# Shaping a minibinder against adenylate kinase

The target is an adenylate kinase from the Parcubacteria group, a member of the enzyme family that transfers phosphate between adenine nucleotides.

Target sequence: MSKKEAIIVLGKPGSGKGTQAKLLADKLGFFHFLTSKIGKEFITSHDDPETKKQEDNYKAGVLFDPAWIFGVVIKKTKEILESYSGVVYDGSPRTLYEAERFLPFLSEAVGKDNIIVFEIKVLDEELKKRLVKRLVCAADAEHVFISSEKLKTGDQCPEGDGILKIRDLDDQNIFKVRISEHYTRVVPAIDYLRKNYCFFSINGEQPIEDVHKDISEIYDNRKNKREN

The site is largely helical, with charged side chains around less polar patches. An 85-residue minibinder meets it mainly through its first and fourth helices.

Starting design: QLFNLDEIFSDDEQEGRKFFEEEVGEEAMEELFEIVEEAALEGSDGVEEASEEIIEEALPDDEVMREALLRYLMQMVNVLREALQ

A model of the two together, with the target as the first chain:
């Protein structure tokens, strides 16, 4: 019998969830499911009015329509599970509508006990400090990085979509909209997941390696316990 | 004050309040939460109508943020109603 696993990584924009999802997917040989990228790929291949509205929503910092993105995510998940032993979701589910429909699907596909949720916690005060020193991707405002000697304006975005720039007022407003979306739409989904699934909150106010270590230890300990 | 909000609201919900308070100001947020608390106790659906003028005065040029704030307030009504059960 094939053992399939699903891991969901949650967090506010700028929390480092994408970095952690990628590190975990690489460690486990799982598919890194970046919902924003998959949604954008669908947008580039379709011209219908609803799909065009999703592009406008994304550019304004508003989440994709829950029913629209849910359909995209289900279709892609079925394809991935034919080839991969597990998936790390980065950006899905992001609303209660999605969570209430996606998680039952995942439970049927991989077994409820093979679903684990990690929430990367960073307080708004820490995010504000990070924003002062930040580079943002010109192509995707969710891709935010700390400027350094190794990463600066004009460099290629490490996520691969565009070039890094110093944020301007429009970028700041888009980021505020994305944060407001977190409190109004994502928090109810987080509450649902915490109440109904295996769920761990991770301190995201640490170096990248230490956050990854905390996640890895919880995953490895849980897997050892279940196999014994 | 009708509820002990510190005991009822999660950390995320309290951070949400703080986020919107920075956008609209402390006085506006206190007025909005009085409306939220009354709506939770009465079981009324009148939050949108009661809060409209306050929200429009605080965020006159930002329709997206006005909609986000209203959505947040309606969610907090639900949180308070669940606490009453």
């Amino acid at each position: 019998m094939s053992k399939k696993e699903a891991i969901i990584v949650l967090g506010k924009p700028g929390s480092g969830k994408g970095t952690q999802a990628k590190l975990l997917a690489d460690k486990l040989g799982f598919f890194h499911f970046l919902t924003s990228k998959i949604g954008k790929e669908f947008i580039t291949s379709h011209d219908d009015p609803e799909t065009k509205k999703q592009e406008d929503n994304y550019k304004a910092g508003v989440l994709f329509d829950p029913a629209w993105i849910f359909g995209v995510v289900i279709k892609k998940t079925k394809e991935i599970l034919e080839s991969y032993s597990g998936v790390v979701y980065d950006g899905s589910p992001r609303t209660l509508y999605e969570a209430e429909r996606f998680l039952p699907f995942l439970s049927e596909a991989v077994g409820k006990d093979n679903i684990i949720v990690f929430e990367i916690k960073v307080l708004d005060e820490e995010l504000k400090k990070r924003l002062v020193k930040r580079l943002v991707c010109a192509a995707d405002a969710e891709h935010v990085f700390i400027s350094s000697e190794k990463l600066k304006t004009g460099d290629q975005c490490p996520e691969g979509d565009g070039i890094l720039k110093i944020r301007d007022l429009d970028d700041q407003n888009i980021f505020k909209v994305r944060i407001s979306e977190h409190y109004t739409r994502v928090v109810p989904a987080i509450d649902y997941l915490r109440k109904n699934y295996c769920f761990f909150s991770i301190n995201g106010e640490q170096p990248i390696e230490d956050v990854h270590k905390d996640i890895s230890e919880i995953y490895d300990n849980r897997k050892n316990k279940r196999e014994n | 004050q009708l509820f002990n909000l510190d005991e009822i609201f999660s950390d995320d919900e309290q951070e949400g309040r703080k986020f919107f308070e920075e956008e609209v100001g402390e006085e506006a947020m206190e007025e909005l939460f009085e409306i939220v608390e009354e709506a939770a106790l009465e079981g009324s659906d009148g939050v949108e109508e009661a809060s409209e003028e306050i929200i429009e005065e605080a965020l006159p040029d930002d329709e997206v943020m006005r909609e986000a704030l209203l959505r947040y307030l309606m969610q907090m009504v639900n949180v308070l109603r669940e606490a009453l059960q």

Nothing here is measured: every structure and outcome is a computed prediction. Each candidate is made from, and compared with, the best design so far, called the working design.

## The rim and helix 1

Q: How would you characterise the effect of V64E on binding?

A: It is predicted to be unfavourable. The binder's Val64, in helix 4, rests against target Val177. Glutamate keeps that contact but gains no charged partner, so it probably suits this nonpolar neighbour less well.

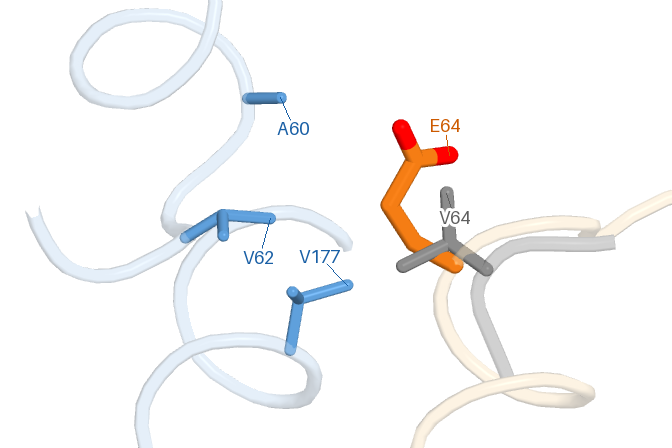
V64E near target Ala60, Val62 and Val177, with the old side chain gray, the new one orange and target residues blue. Here and below, any dashes link polar atoms that lie close in one sampled model; the text follows the consensus of the predictions, so the two can differ.

Q: Should I prioritize E15L/E23R?

A: No, predicted binding falls sharply. In helix 1, binder Glu15 pairs with target Lys12 and hydrogen-bonds to Tyr183, while binder Glu23 pairs with Lys176. The candidate has no reliable placement, but removing one acid and making the other positive plausibly undoes this charge matching.

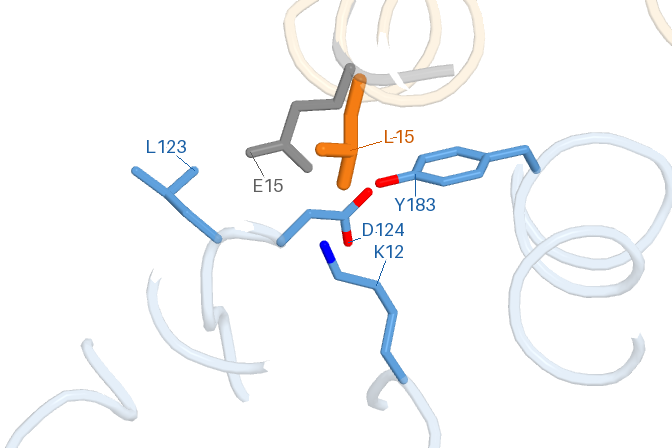
E15L, overlaid on the working design's pose, near target Lys12, Leu123, Asp124 and Tyr183.

Q: Where does D12N/E13V stand relative to the working design?

A: Ahead, in predicted binding. Binder Asp12 pairs with target Lys121 but lies near Glu119, and binder Glu13 lies near Asp191. Asn12 hydrogen-bonds to Glu119 and Lys121, while Val13 only brushes the target, so relief of repulsion is a likely explanation.

Nearby, binder Ser10 gains a hydrogen bond to Asp191, and Glu15 gains a salt bridge to Lys121 while losing its hydrogen bond to Tyr183. Binder Phe20 leaves Ser180. Both mutations enter the working design.

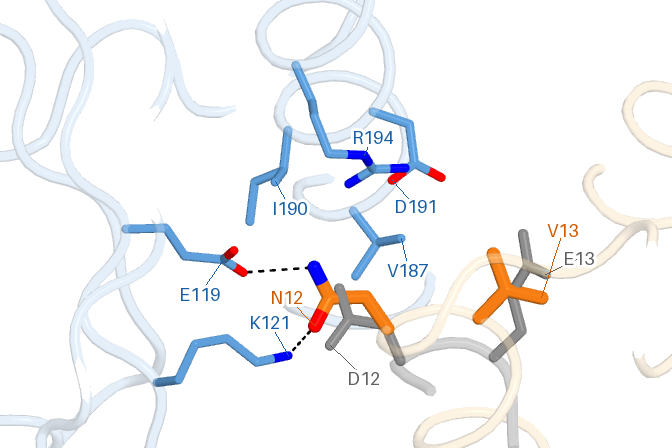
D12N/E13V near target Glu119, Lys121, Val187 and Asp191.

## Helix 4 and its neighbours

Q: Does M65E improve, impair or maintain binding?

A: It is predicted to impair it. Binder Met65 lies against target Lys176 and Ser180, which glutamate hardly reaches. Binder Phe19 and Glu23 also lose packing against Lys176. Methionine's nonpolar chain seems more useful here than an acid, even beside a lysine.

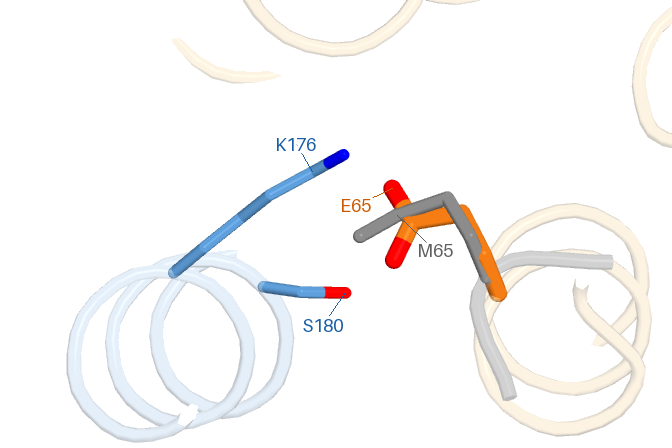
M65E near target Lys176 and Ser180.

Q: Does E15F/R71H gain or lose affinity?

A: It loses predicted affinity. Binder Phe15 contacts target Leu123 and Tyr183 but gives up the salt bridges to Lys12 and Lys121. In helix 4, His71 stays against Thr184 and Arg185 without arginine's salt bridge to Glu181. The lost charge pairs may outweigh the added packing, which includes binder Phe20 returning to Ser180.

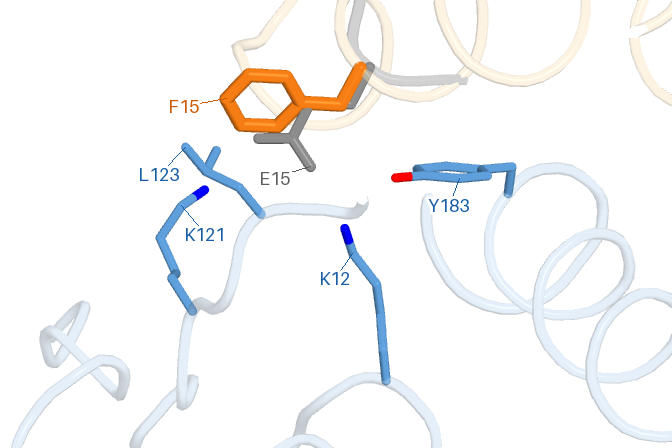
E15F near target Lys12, Lys121, Leu123 and Tyr183.

Q: Is Q75N a gain, a loss or neutral for binding?

A: A predicted gain. Binder Gln75 leans on target Pro188, whereas asparagine hydrogen-bonds to the backbone of Thr184. The shorter side chain apparently puts its amide at the right distance. Q75N is carried forward.

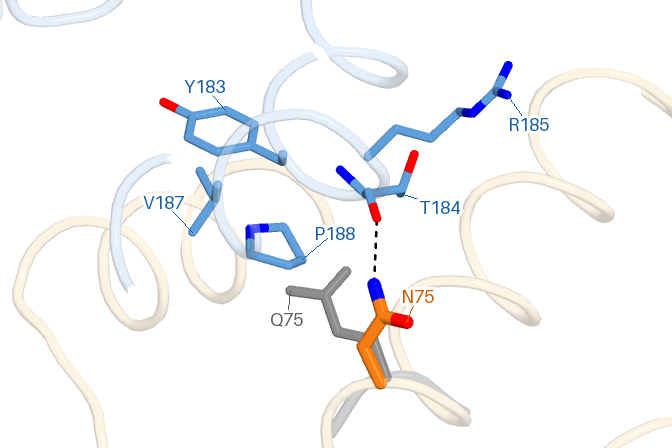
Q75N near target Thr184 and Pro188.

Q: What effect does R71T/Y72F have on binding?

A: A favourable one, in the model. Binder Arg71, by now without its Glu181 salt bridge, lies against target Thr184 and the similarly charged Arg185. Threonine keeps the Thr184 contact and probably relieves repulsion. Phe72, like the tyrosine before it, only grazes Tyr183 and Thr184. Neither mutation can be credited alone, and both join the working design.

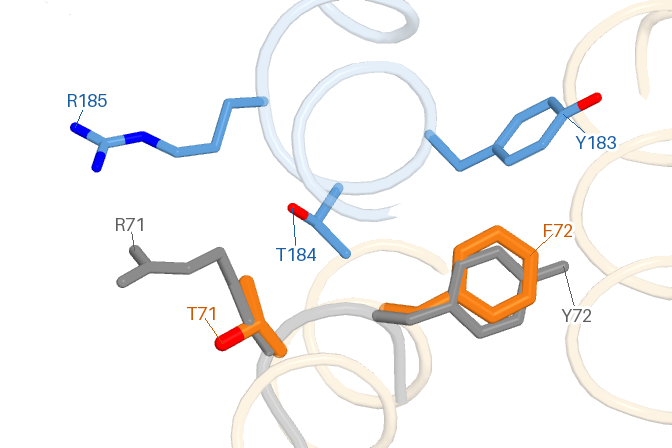
R71T/Y72F near target Tyr183, Thr184 and Arg185.

## Around the edges

Q: Should I prioritize L5D?

A: There is no particular reason to, as predicted binding is about unchanged. Binder position 5 sits in a loop, where neither leucine nor aspartate makes lasting contact with the target. Leu5 stays.

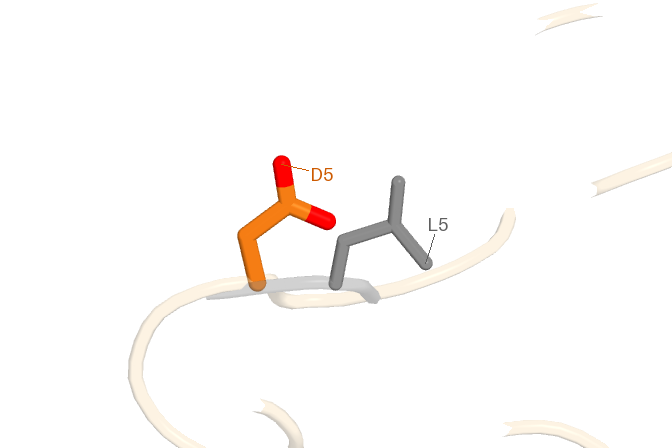
L5D, with no target residue close enough to draw.

Q: Where does V13Y stand against the working design?

A: About level in predicted binding. Binder Val13 skims target Val187 and Asp191. Tyrosine settles against them, and binder Phe72 closes on Tyr183, yet this extra contact brings no clear benefit. Val13 stays.

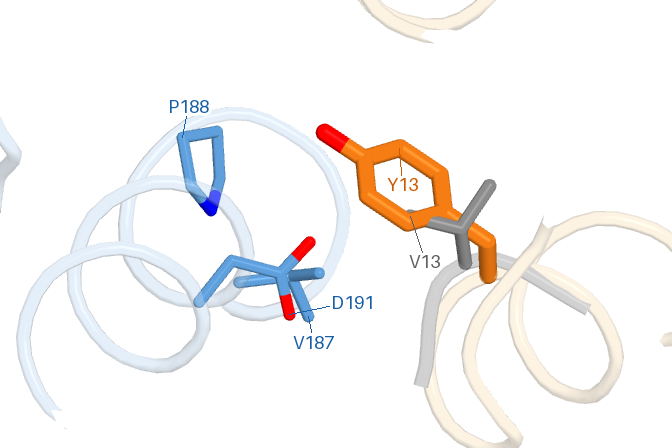
V13Y near target Val187, Pro188 and Asp191.

Q: Would N78T improve, impair or maintain binding?

A: It is expected to maintain it. Neither asparagine nor threonine at this helix 4 position steadily touches the target. Binder Glu82 loses its salt bridge to target Lys195, apparently at little cost. Asn78 stays.

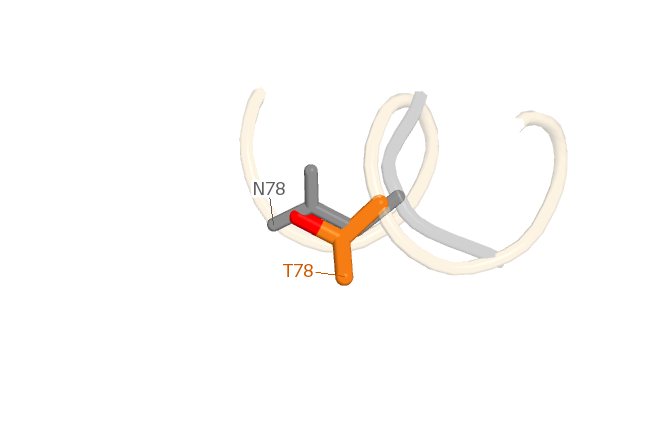
N78T, with no target residue close enough to draw.

## The faces of helices 1 and 4

Q: Does N12Q/A68S gain or lose affinity?

A: It loses a great deal of predicted affinity. Binder Gln12 keeps asparagine's hydrogen bond to target Glu119 but not the one to Lys121, and binder Glu15 loses Lys121 too. In helix 4, Ser68 hydrogen-bonds to target Ser180, which alanine only brushed. The longer amide may upset the network around Lys121, though serine could share the blame.

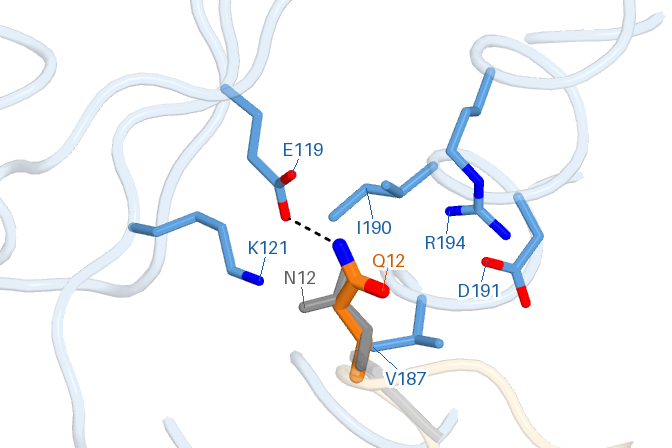
N12Q near target Glu119, Lys121 and Val187.

Q: Is S10E/E15S a gain, a loss or neutral?

A: A predicted loss of binding. In the binder's loop, Glu10 replaces serine's hydrogen bond to target Asp191 with an acid facing an acid. Ser15 still touches Tyr183 but forms no salt bridge to Lys12 or Lys121. Either mutation could be responsible.

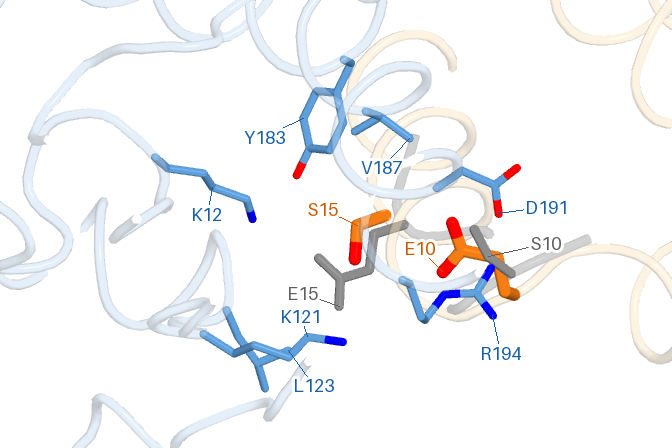
S10E/E15S near target Lys12, Lys121, Tyr183 and Asp191.

Q: How would you characterise N12G/F19M?

A: It is unfavourable for predicted binding. Binder Gly12 has no side chain to hydrogen-bond with target Glu119 and Lys121, and glycine can loosen a helix. Binder Phe19 spans Lys176, Ile179, Ser180 and Tyr183, while methionine keeps only Ser180 and Tyr183. Binder Glu23 also loses packing on Lys176. Both polar and nonpolar losses may contribute.

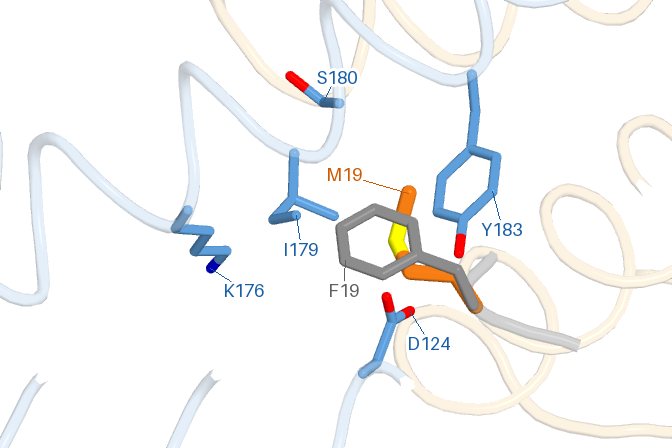
F19M near target Lys176, Ile179, Ser180 and Tyr183.

Q: Should I prioritize F20Q/E22D?

A: No, predicted binding drops steeply. Binder Phe20 rests on target Thr184, and binder Glu22 lies near the acidic Glu125. The model cannot place this candidate with confidence. Losing the aromatic ring may cost packing, while aspartate keeps the negative charge and suits a helix less well.

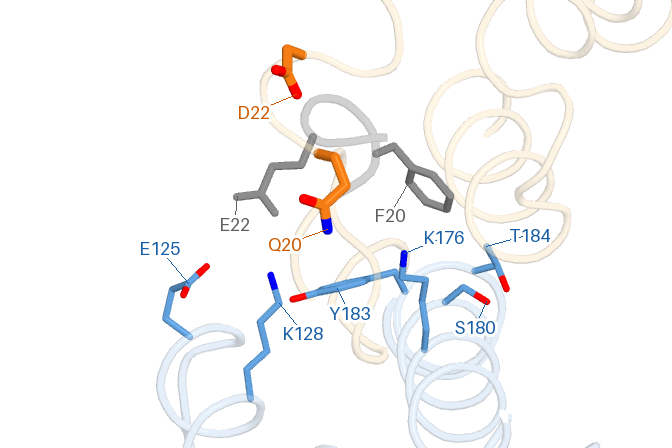
F20Q/E22D, overlaid on the working design's pose, near target Glu125, Lys128 and Thr184.

Q: Where does G16R stand against the working design?

A: Far behind in predicted binding. Binder Gly16 lightly touches target Tyr183, and with arginine no dependable binding arrangement emerges. Helix 1 probably passes too close to the target here to admit a large side chain.

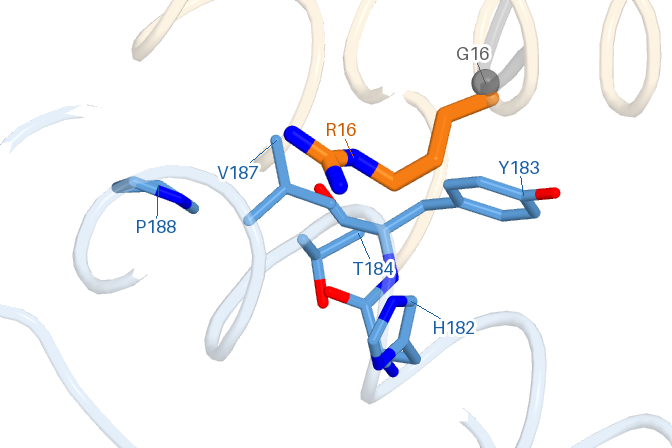
G16R, overlaid on the working design's pose, near target Tyr183, Thr184 and Val187.

Q: Does F72I/N75F improve, impair or maintain binding?

A: It is predicted to impair it severely. Binder Ile72 grazes target Tyr183 and Thr184 much as phenylalanine does. Phe75 trades the hydrogen bond to Thr184's backbone for contact with Pro188. That reverses the exchange seen with Q75N and makes position 75 the likelier cause, though the contacts do not explain the size of the drop.

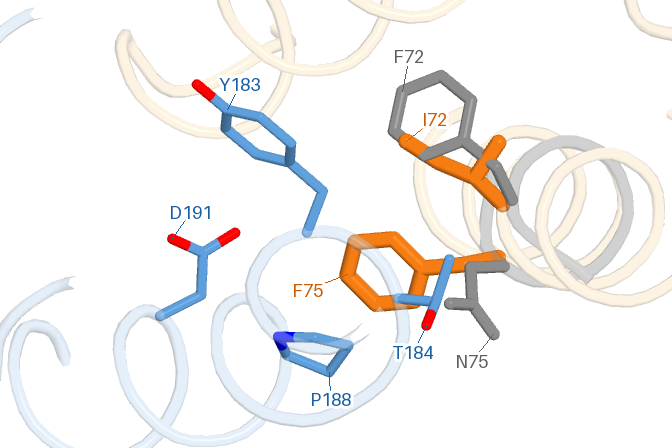
F72I/N75F near target Tyr183, Thr184 and Pro188.

Q: Does E15D/G16I gain or lose affinity?

A: It loses heavily in predicted affinity and has no trustworthy pose. The shorter binder Asp15 may not reach target Lys12 and Lys121 as glutamate does. Isoleucine may crowd Tyr183, consistent with the effect of arginine at binder position 16.

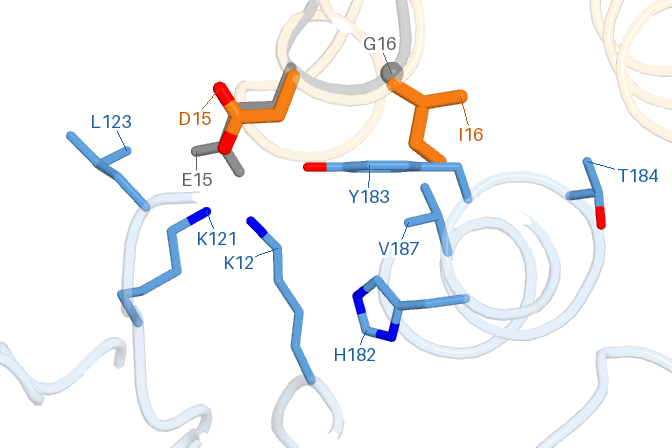
E15D/G16I, overlaid on the working design's pose, near target Lys12, Lys121 and Tyr183.

## What the target asks of a binder

The best design overall carries D12N/E13V/R71T/Y72F/Q75N. It is predicted to bind far better than the start, with a confidently modelled interface.

Final design: QLFNLDEIFSDNVQEGRKFFEEEVGEEAMEELFEIVEEAALEGSDGVEEASEEIIEEALPDDEVMREALLTFLMNMVNVLREALQ

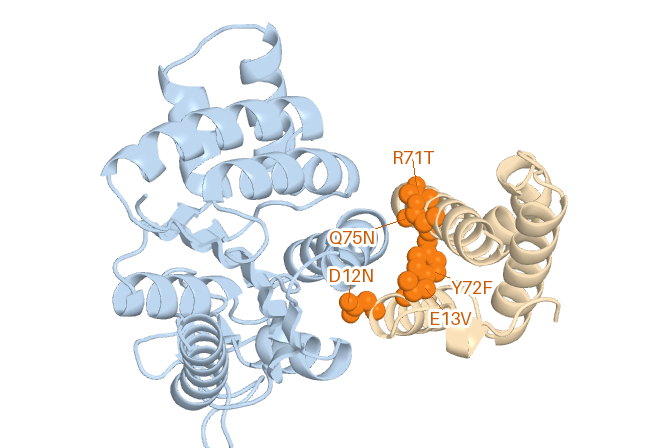
The final complex, with the target pale blue, the binder pale orange and side chains that differ from the start as orange spheres.

At the target's charged patch, the predictions favor binder Asn12 between Glu119 and Lys121, Glu15 reaching Lys12 and Lys121, and Ser10 bonding to Asp191. Position 13 accepts either valine or tyrosine.

Along the target helix, they favor aromatic binder residues at 19 and 20, nonpolar Val64 and Met65, and Glu23 paired with Lys176. Glycine at 16 appears to leave room for Tyr183. Beside Thr184, they favor a small neutral residue at 71, tested together with Phe72, and Asn75 bonding to the backbone. Several of these preferences rest on paired mutations and so remain tentative.

The predictions argue against acids at binder positions 64 and 65, bulk at 16, replacing Glu15, and like charges facing target Glu119, Asp191 or Arg185. The mutations tried at binder positions 5 and 78, away from the contact surface, make little difference.